Interviewer: A phenylalanine sits on a strand of our target, a bacterial FeS cluster biogenesis domain-containing protein, facing an 80-residue minibinder.

Target: MSIEGQITAIEVTPEASMKLRELTADDPKRAVLRLYVAGRSCCSYFYGLAFDEKADDADAISEVAGLRVAIDPQSRPYCDGAKIEWVDGPEGTGFLVRNPSMSGTCGCSG

Starting binder: QRYLFASAYYELGDALVRASEVDTPEAARRVLEEAIRRFRERLGGRVSSLIFTLHPDDGLAELVAEFLRRRPGFIVFRLN

Co-folded model of the target and the binder:
């Protein structure tokens, strides 16, 4: 185990990584993928994704699957253990962000 | 300005949840319009793109998709 700094454990599936890199398309305004808490309900947290041109000094940075992921300090406690997935099939198209460690924080999920 | 960035994301997320809980498309549109306006004002256009995946169980999926489609800076996907 290597603890070299401010690494938040984020998982990005190979499919999600490929699609996110494709969407970046070498655009300097999309140099950073931002993962954030978009809200919460009784059962779970809602996560959001955005492209940003740079991270802020206070952001946690996770280098994962060839992506530079920035997480703001307010979202950081809810993003450790998050998994970013990509679906593109009969169920539809899009990114899913889940955090199993956070799904037990309200009674609806458990 | 940096903590403002984090706060703006949280406020936007909260507004999206609130918009998904209203009963009518017009009320949801009003919540979304206000939330996005505040978000952009606070960030000054810094964020280049927001990525959304709309779920079929969200009461707003079609409304949100239509609303965002008319605006630059959104990348929108849809589940069935």
């Amino acid at each position: 185990m290597s603890i070299e700094g401010q690494i938040t454990a984020i998982e990005v599936t190979p499919e999600a990584s490929m699609k996110l890199r494709e969407l970046t398309a070498d655009d300097p305004k999309r140099a950073v993928l931002r993962l954030y808490v978009a809200g919460r309900s009784c059962c779970s947290y809602f996560y959001g994704l955005a492209f940003d041109e740079k991270a802020d000094d206070a952001d946690a940075i996770s280098e994962v699957a060839g992506l530079r992921v920035a997480i703001d300090p307010q979202s950081r406690p809810y993003c450790d253990g998050a998994k970013i997935e990509w679906v593109d099939g009969p169920e539809g198209t899009g990114f899913l962000v889940r955090n199993p460690s956070m799904s037990g924080t309200c009674g609806c999920s458990g | 300005q940096r903590y403002l960035f984090a706060s703006a994301y949280y406020e936007l997320g909260d507004a999206l949840v609130r918009a998904s809980e209203v009963d009518t498309p017009e009320a949801a549109r009003r919540v979304l319009e206000e939330a996005i306006r505040r978000f952009r004002e606070r960030l000054g256009g810094r964020v280049s793109s927001l990525i959304f995946t709309l779920h079929p169980d969200d009461g707003l999926a079609e409304l949100v998709a239509e609303f965002l489609r008319r605006r630059p800076g959104f990348i929108v996907f849809r589940l069935n």

How do they meet?

Designer: The binder's first strand pairs with the target's around that residue, Phe51, with its second strand and first helix also making contact. All structures and binding changes here are computed, with no measurement to confirm them. Each step makes swaps in the template, the best binder so far.

Interviewer: Take serine 49 to asparagine, isoleucine 51 to valine and histidine 55 to tyrosine. Is that variant worse?

Designer: Yes, it is predicted to be worse. Ser49 and Ile51 pair with the target's backbone, and Ile51 packs against target Leu49, Phe51 and Phe95. The variant has no reliable placement, so its contacts cannot single out a cause.

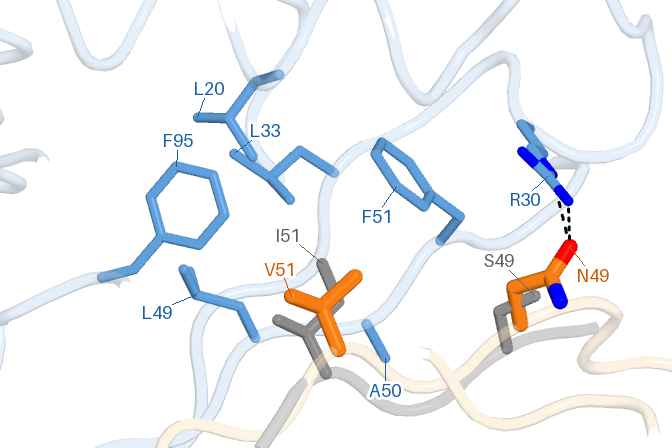
Isoleucine 51 to valine and serine 49 to asparagine near target Leu49, Phe51 and Phe95, with old side chains gray, new ones orange and target residues blue. The close-ups each come from a single predicted structure, whose polar contacts are dashed; the text follows the consensus of the predictions, so the two can differ.

Interviewer: Do serine 49 to aspartate and phenylalanine 77 to glutamate strengthen or weaken the complex?

Designer: They weaken it in the prediction, again leaving the pose uncertain. Phe77 lies against target Leu23, Trp86 and Phe95, a greasy patch that probably suits a charge poorly.

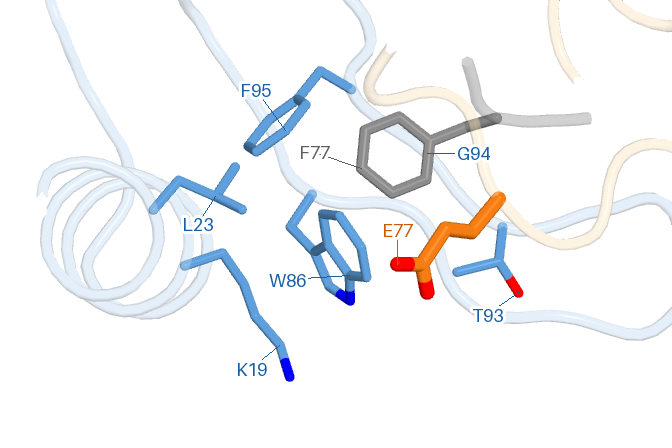
Phenylalanine 77 to glutamate, with target Leu23, Trp86 and Phe95.

Interviewer: What would you expect from valine 17 to arginine with valine 47 to alanine?

Designer: Stronger binding, probably. On the helix, Arg17 brushes target Ala38 and Gly39, where valine had no steady contact. In the loop, Ala47 rests on target Lys29 instead of grazing Ala50 and Phe51. Either could help, and both enter the template.

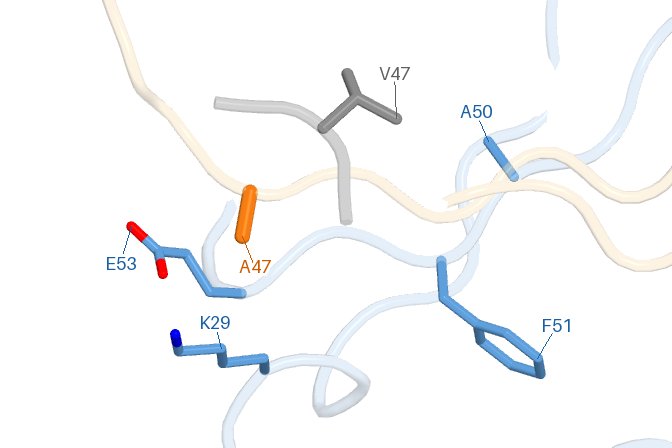
Valine 47 to alanine, with target Lys29, Ala50 and Phe51.

Interviewer: What do arginine 17 to methionine and threonine 53 to valine do to affinity?

Designer: They lower predicted affinity. Met17 loses touch with the target. Valine resembles threonine in shape but lacks the hydroxyl, so the first strand loses a hydrogen bond to target Phe95's backbone.

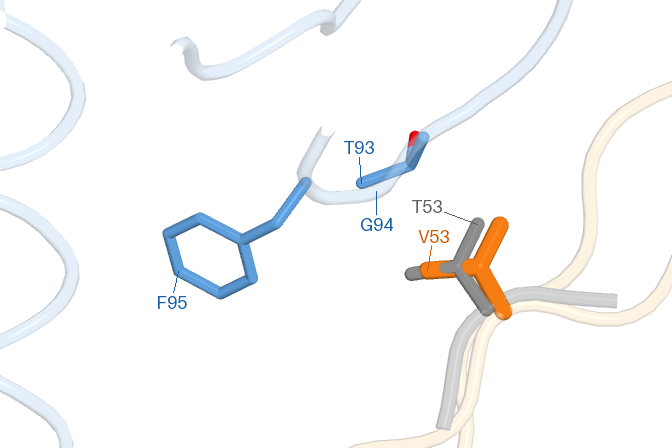
Threonine 53 to valine, with target Gly94 and Phe95.

Interviewer: Is the variant with tyrosine 10 to leucine and serine 49 to tyrosine worse?

Designer: Yes, as modelled. Tyr49 adds packing on target Lys29 and Arg30, but neighbouring Ser48 loses a hydrogen bond. Tyr10 covers target Val37, Ala38 and Gly39, whereas leucine reaches only Ala38.

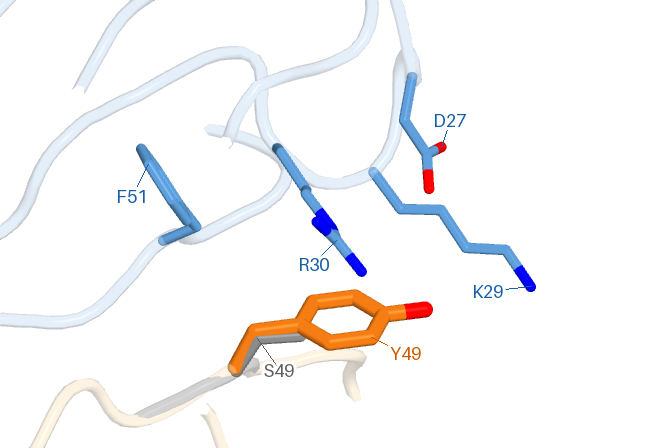
Serine 49 to tyrosine, with target Lys29, Arg30 and Phe51.

Interviewer: Do serine 49 to aspartate and phenylalanine 77 to tyrosine strengthen or weaken the complex?

Designer: They are predicted to strengthen it, and both join the template. Asp49 keeps the strand pairing and adds a salt bridge to target Arg30. Tyr77 lets go of target Leu23 but stays on Trp86 and Phe95. That points to glutamate as the earlier problem, though the template has changed since.

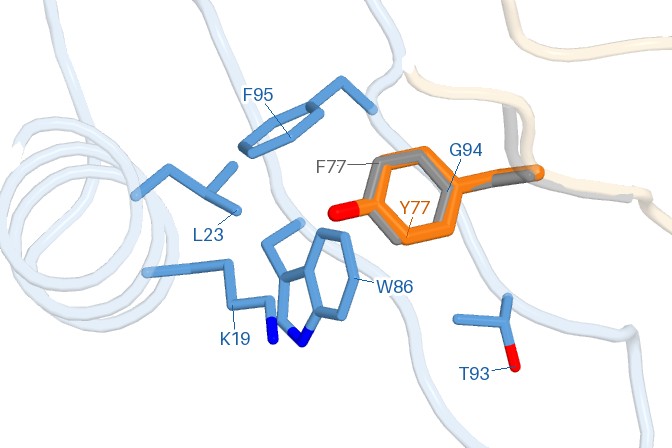
Phenylalanine 77 to tyrosine, with target Leu23, Trp86 and Phe95.

Interviewer: What would you expect from leucine 4 to tryptophan with leucine 79 to glutamate?

Designer: Weaker binding, likely. Trp4 loses leucine's faint contact with target Gln74. On the second strand, Leu79 packs on target Gly92, while glutamate only skims that area and may be repelled by target Glu91.

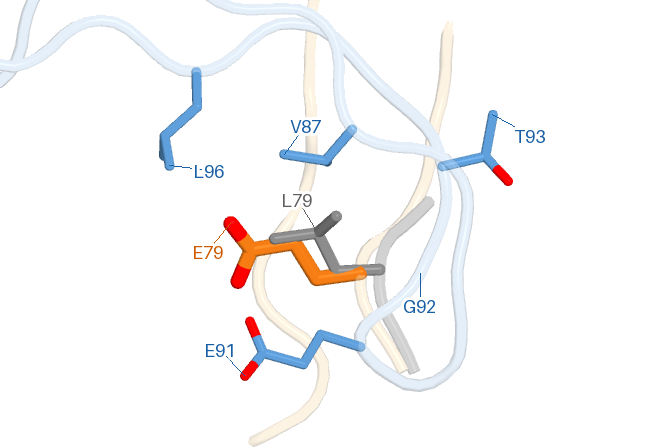
Leucine 79 to glutamate, with target Glu91, Gly92 and Leu96.

Interviewer: What does phenylalanine 5 to arginine do to affinity?

Designer: Nothing meaningful in the prediction, so the template stands. This loop position trades packing on target Val37 and Tyr78 for salt bridges to Asp52 and Asp56. It also nears the target's positive Arg34, and binder Arg46 loses its bridge to Asp52. Gains and losses seem to cancel.

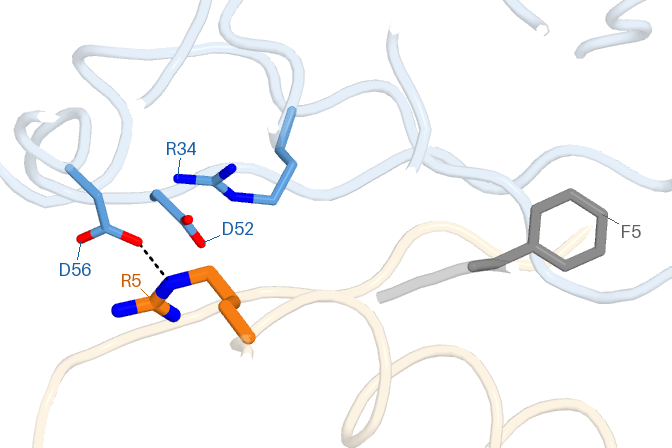
Phenylalanine 5 to arginine, with the old binder laid onto the new pose beside target Arg34, Asp52 and Asp56.

Interviewer: Is the variant with alanine 47 to tyrosine, histidine 55 to leucine and isoleucine 75 to phenylalanine worse?

Designer: Yes, far worse by prediction. Tyr47 loses alanine's contact with target Lys29, and Leu55 loses a light touch on target Leu96. Phe75 keeps target Phe51 and adds Leu23 and Arg30. The contacts hardly explain so large a drop.

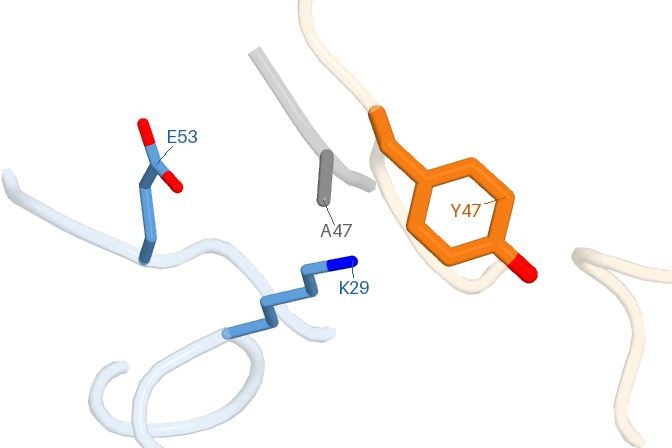
Alanine 47 to tyrosine, with target Lys29 and Glu53.

Interviewer: Does glycine 13 to histidine strengthen or weaken the complex?

Designer: It strengthens the modelled complex and goes into the template. Glycine has no side chain to offer. Histidine reaches from the helix to pack on target Tyr36 and Ala38 and hydrogen-bond to Tyr36, which plausibly explains this lone swap's gain.

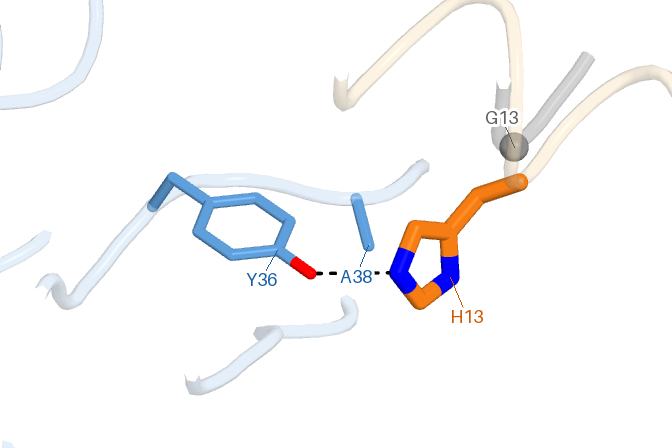
Glycine 13 to histidine, with target Tyr36 and Ala38.

Interviewer: What would you expect from phenylalanine 5 to arginine, alanine 47 to serine and leucine 50 to valine?

Designer: Roughly unchanged binding is expected, so none is kept. Arg5 again exchanges packing for a bridge to target Asp56, close to Arg34. Ser47 still rests on target Lys29, and Val50 grazes the same residues as leucine.

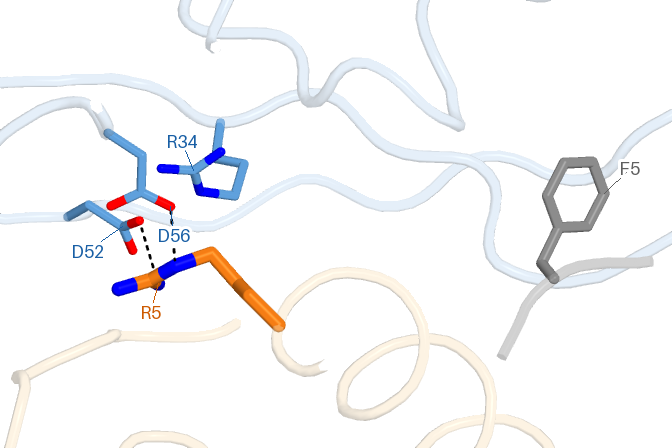
Phenylalanine 5 to arginine, with the old binder overlaid on the new pose near target Arg34, Asp52 and Asp56.

Interviewer: What do histidine 13 to glycine and alanine 47 to proline do to affinity?

Designer: Predicted affinity falls sharply. Histidine's contacts with target Tyr36 and Ala38 vanish. Pro47 sits on target Ala50 and Asp52 instead of Lys29, suggesting that its rigid ring reshapes the loop.

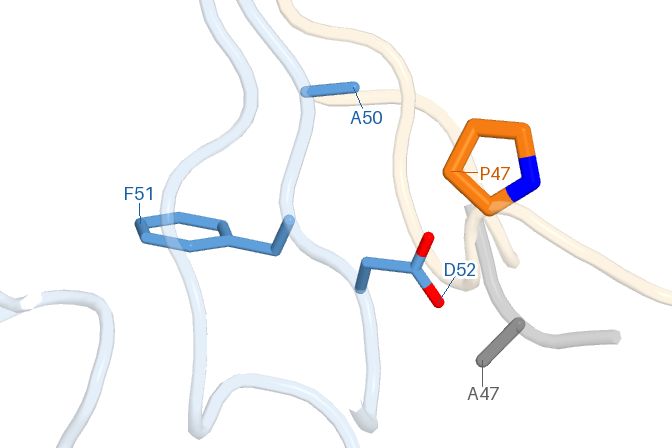
Alanine 47 to proline, with the old binder laid onto the new pose beside target Ala50, Phe51 and Asp52.

Interviewer: Is the variant with leucine 50 to valine and arginine 78 to leucine worse?

Designer: No, it is predicted to be better and becomes the template. Valine, which favors strands, now packs on target Ala50, though it brought no gain in its earlier combination. Leu78 loses arginine's backbone bond to target Thr93, so the contacts explain this only partly.

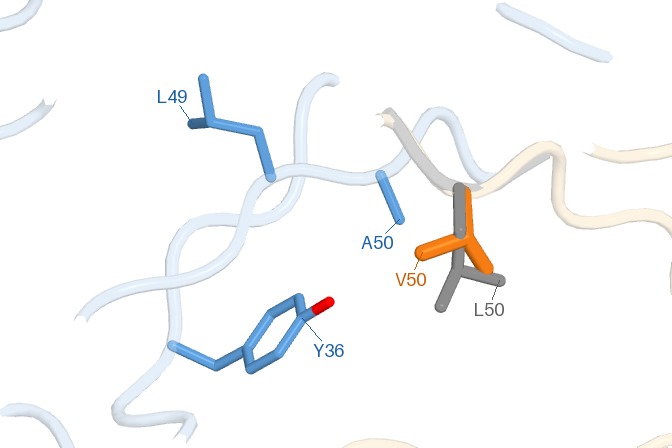
Leucine 50 to valine, with target Tyr36, Leu49 and Ala50.

Interviewer: Do tyrosine 10 to phenylalanine, leucine 16 to valine and valine 31 to isoleucine strengthen or weaken the complex?

Designer: They strengthen it in the model, and all carry forward. Phe10 covers target Val37 as well as Ala38 and Gly39, and Leu78 recovers the backbone bond to target Thr93. Helix positions 16 and 31 have no steady target contact but might adjust the binder's own packing.

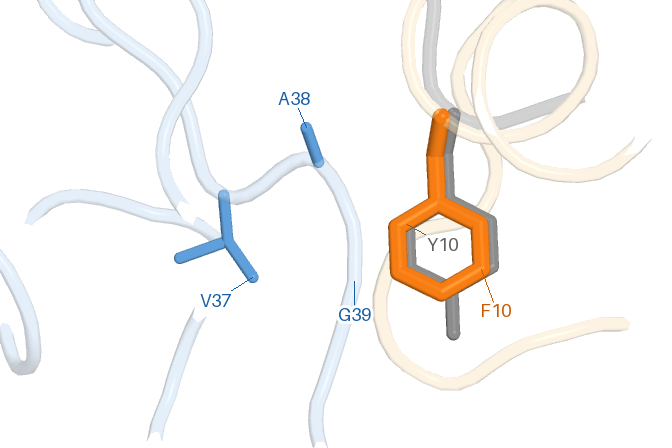
Tyrosine 10 to phenylalanine, with target Val37, Ala38 and Gly39.

Interviewer: What would you expect from phenylalanine 5 to tyrosine with tyrosine 77 to glutamine?

Designer: Probably weaker binding. Tyr5 leaves target Val37 and Tyr78 for Asp56. Gln77 hydrogen-bonds to target Phe95's backbone but loses Trp86 and Thr93, perhaps a poor exchange for a broad ring.

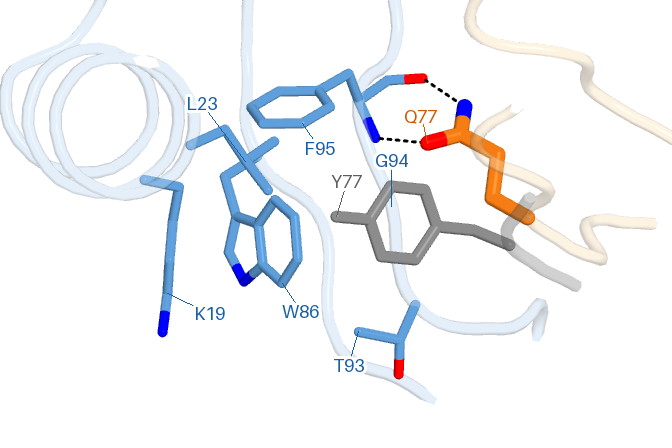
Tyrosine 77 to glutamine, with target Trp86, Thr93 and Phe95.

Interviewer: What do isoleucine 51 to leucine and tyrosine 77 to phenylalanine do to affinity?

Designer: Predicted affinity holds steady, and so does the template. Leu51 keeps isoleucine's partners and adds target Ala50, while Phe77 matches tyrosine's contacts. The ring seems to matter more than its hydroxyl.

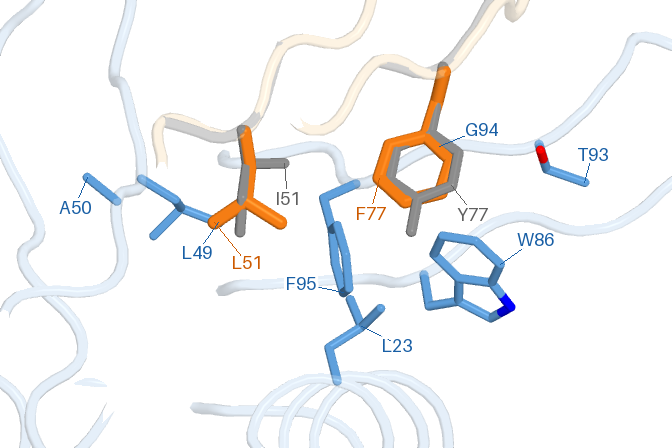
Isoleucine 51 to leucine and tyrosine 77 to phenylalanine, with target Leu49, Trp86 and Phe95.

Interviewer: Is the variant with arginine 46 to lysine and tyrosine 77 to lysine worse?

Designer: Yes, it is predicted to be much worse. From its loop, Arg46 bridges target Asp52 and Asp56 and bonds to Lys54's backbone. Lysine has the same charge but lacks arginine's forked tip, and only grazes Asp52. Lys77 also loses target Thr93 and Phe95, so the blame may be shared.

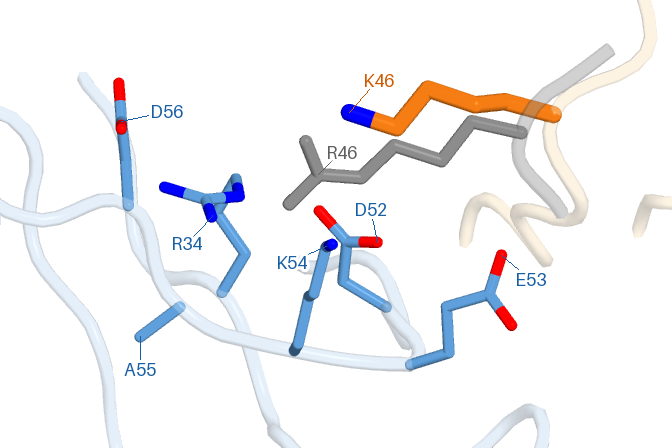
Arginine 46 to lysine, with target Asp52, Lys54 and Asp56.

Interviewer: Do alanine 47 to glutamine and isoleucine 51 to tyrosine strengthen or weaken the complex?

Designer: They weaken the predicted complex. Gln47 keeps target Lys29 but loses a backbone hydrogen bond to Glu53, and Arg46 drops its bridge to target Asp52. Tyr51 bonds to target Phe95's backbone but gives up packing on Phe51, perhaps because it is too bulky.

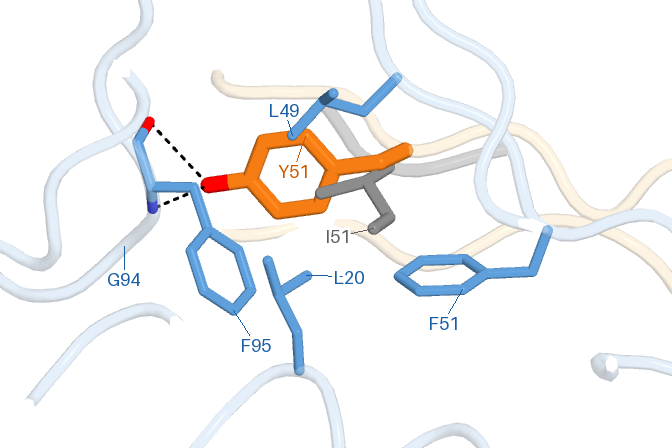
Isoleucine 51 to tyrosine, with target Leu49, Phe51 and Phe95.

Interviewer: Which design is best overall?

Designer: The template completed by Phe10, Val16 and Ile31. It is predicted to bind far better than the start, with a confidently modelled interface.

Final binder: QRYLFASAYFELHDAVRRASEVDTPEAARRILEEAIRRFRERLGGRASDVIFTLHPDDGLAELVAEFLRRRPGFIVYLLN

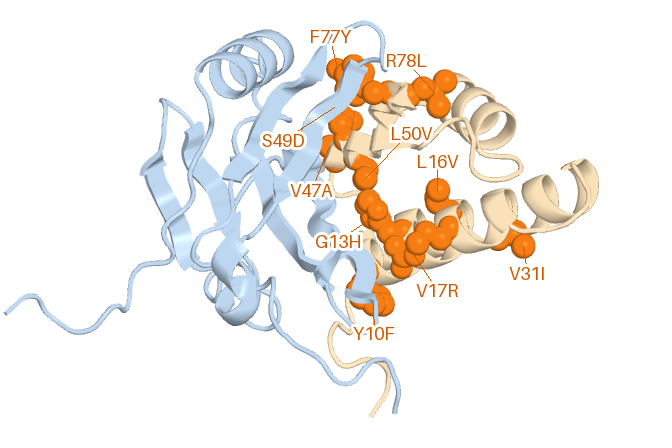
The whole final complex, with the target pale blue, the binder pale orange and side chains that differ from the start as orange spheres.

Interviewer: What does this target want from a binder?

Designer: The predictions favor a strand paired with target Leu49 and Phe51, carrying aspartate at 49 for target Arg30, isoleucine or leucine at 51, and threonine at 53 for target Phe95's backbone. The binder's loop does best with arginine at 46, facing target Asp52 and Asp56, and alanine or serine at 47. The second strand suits an aromatic ring at 77 against target Trp86 and Phe95, and leucine at 79. On the helix, rings at 9, 10 and 13 cover target residues 36 to 39, and Arg17 bonds to target Ala38's backbone.

They lean against charges at 77 or 79, glutamine at 77, bulk or proline at 47, and tyrosine at 51. Those lessons all come from combined swaps, and His13 is the only gain shown on its own.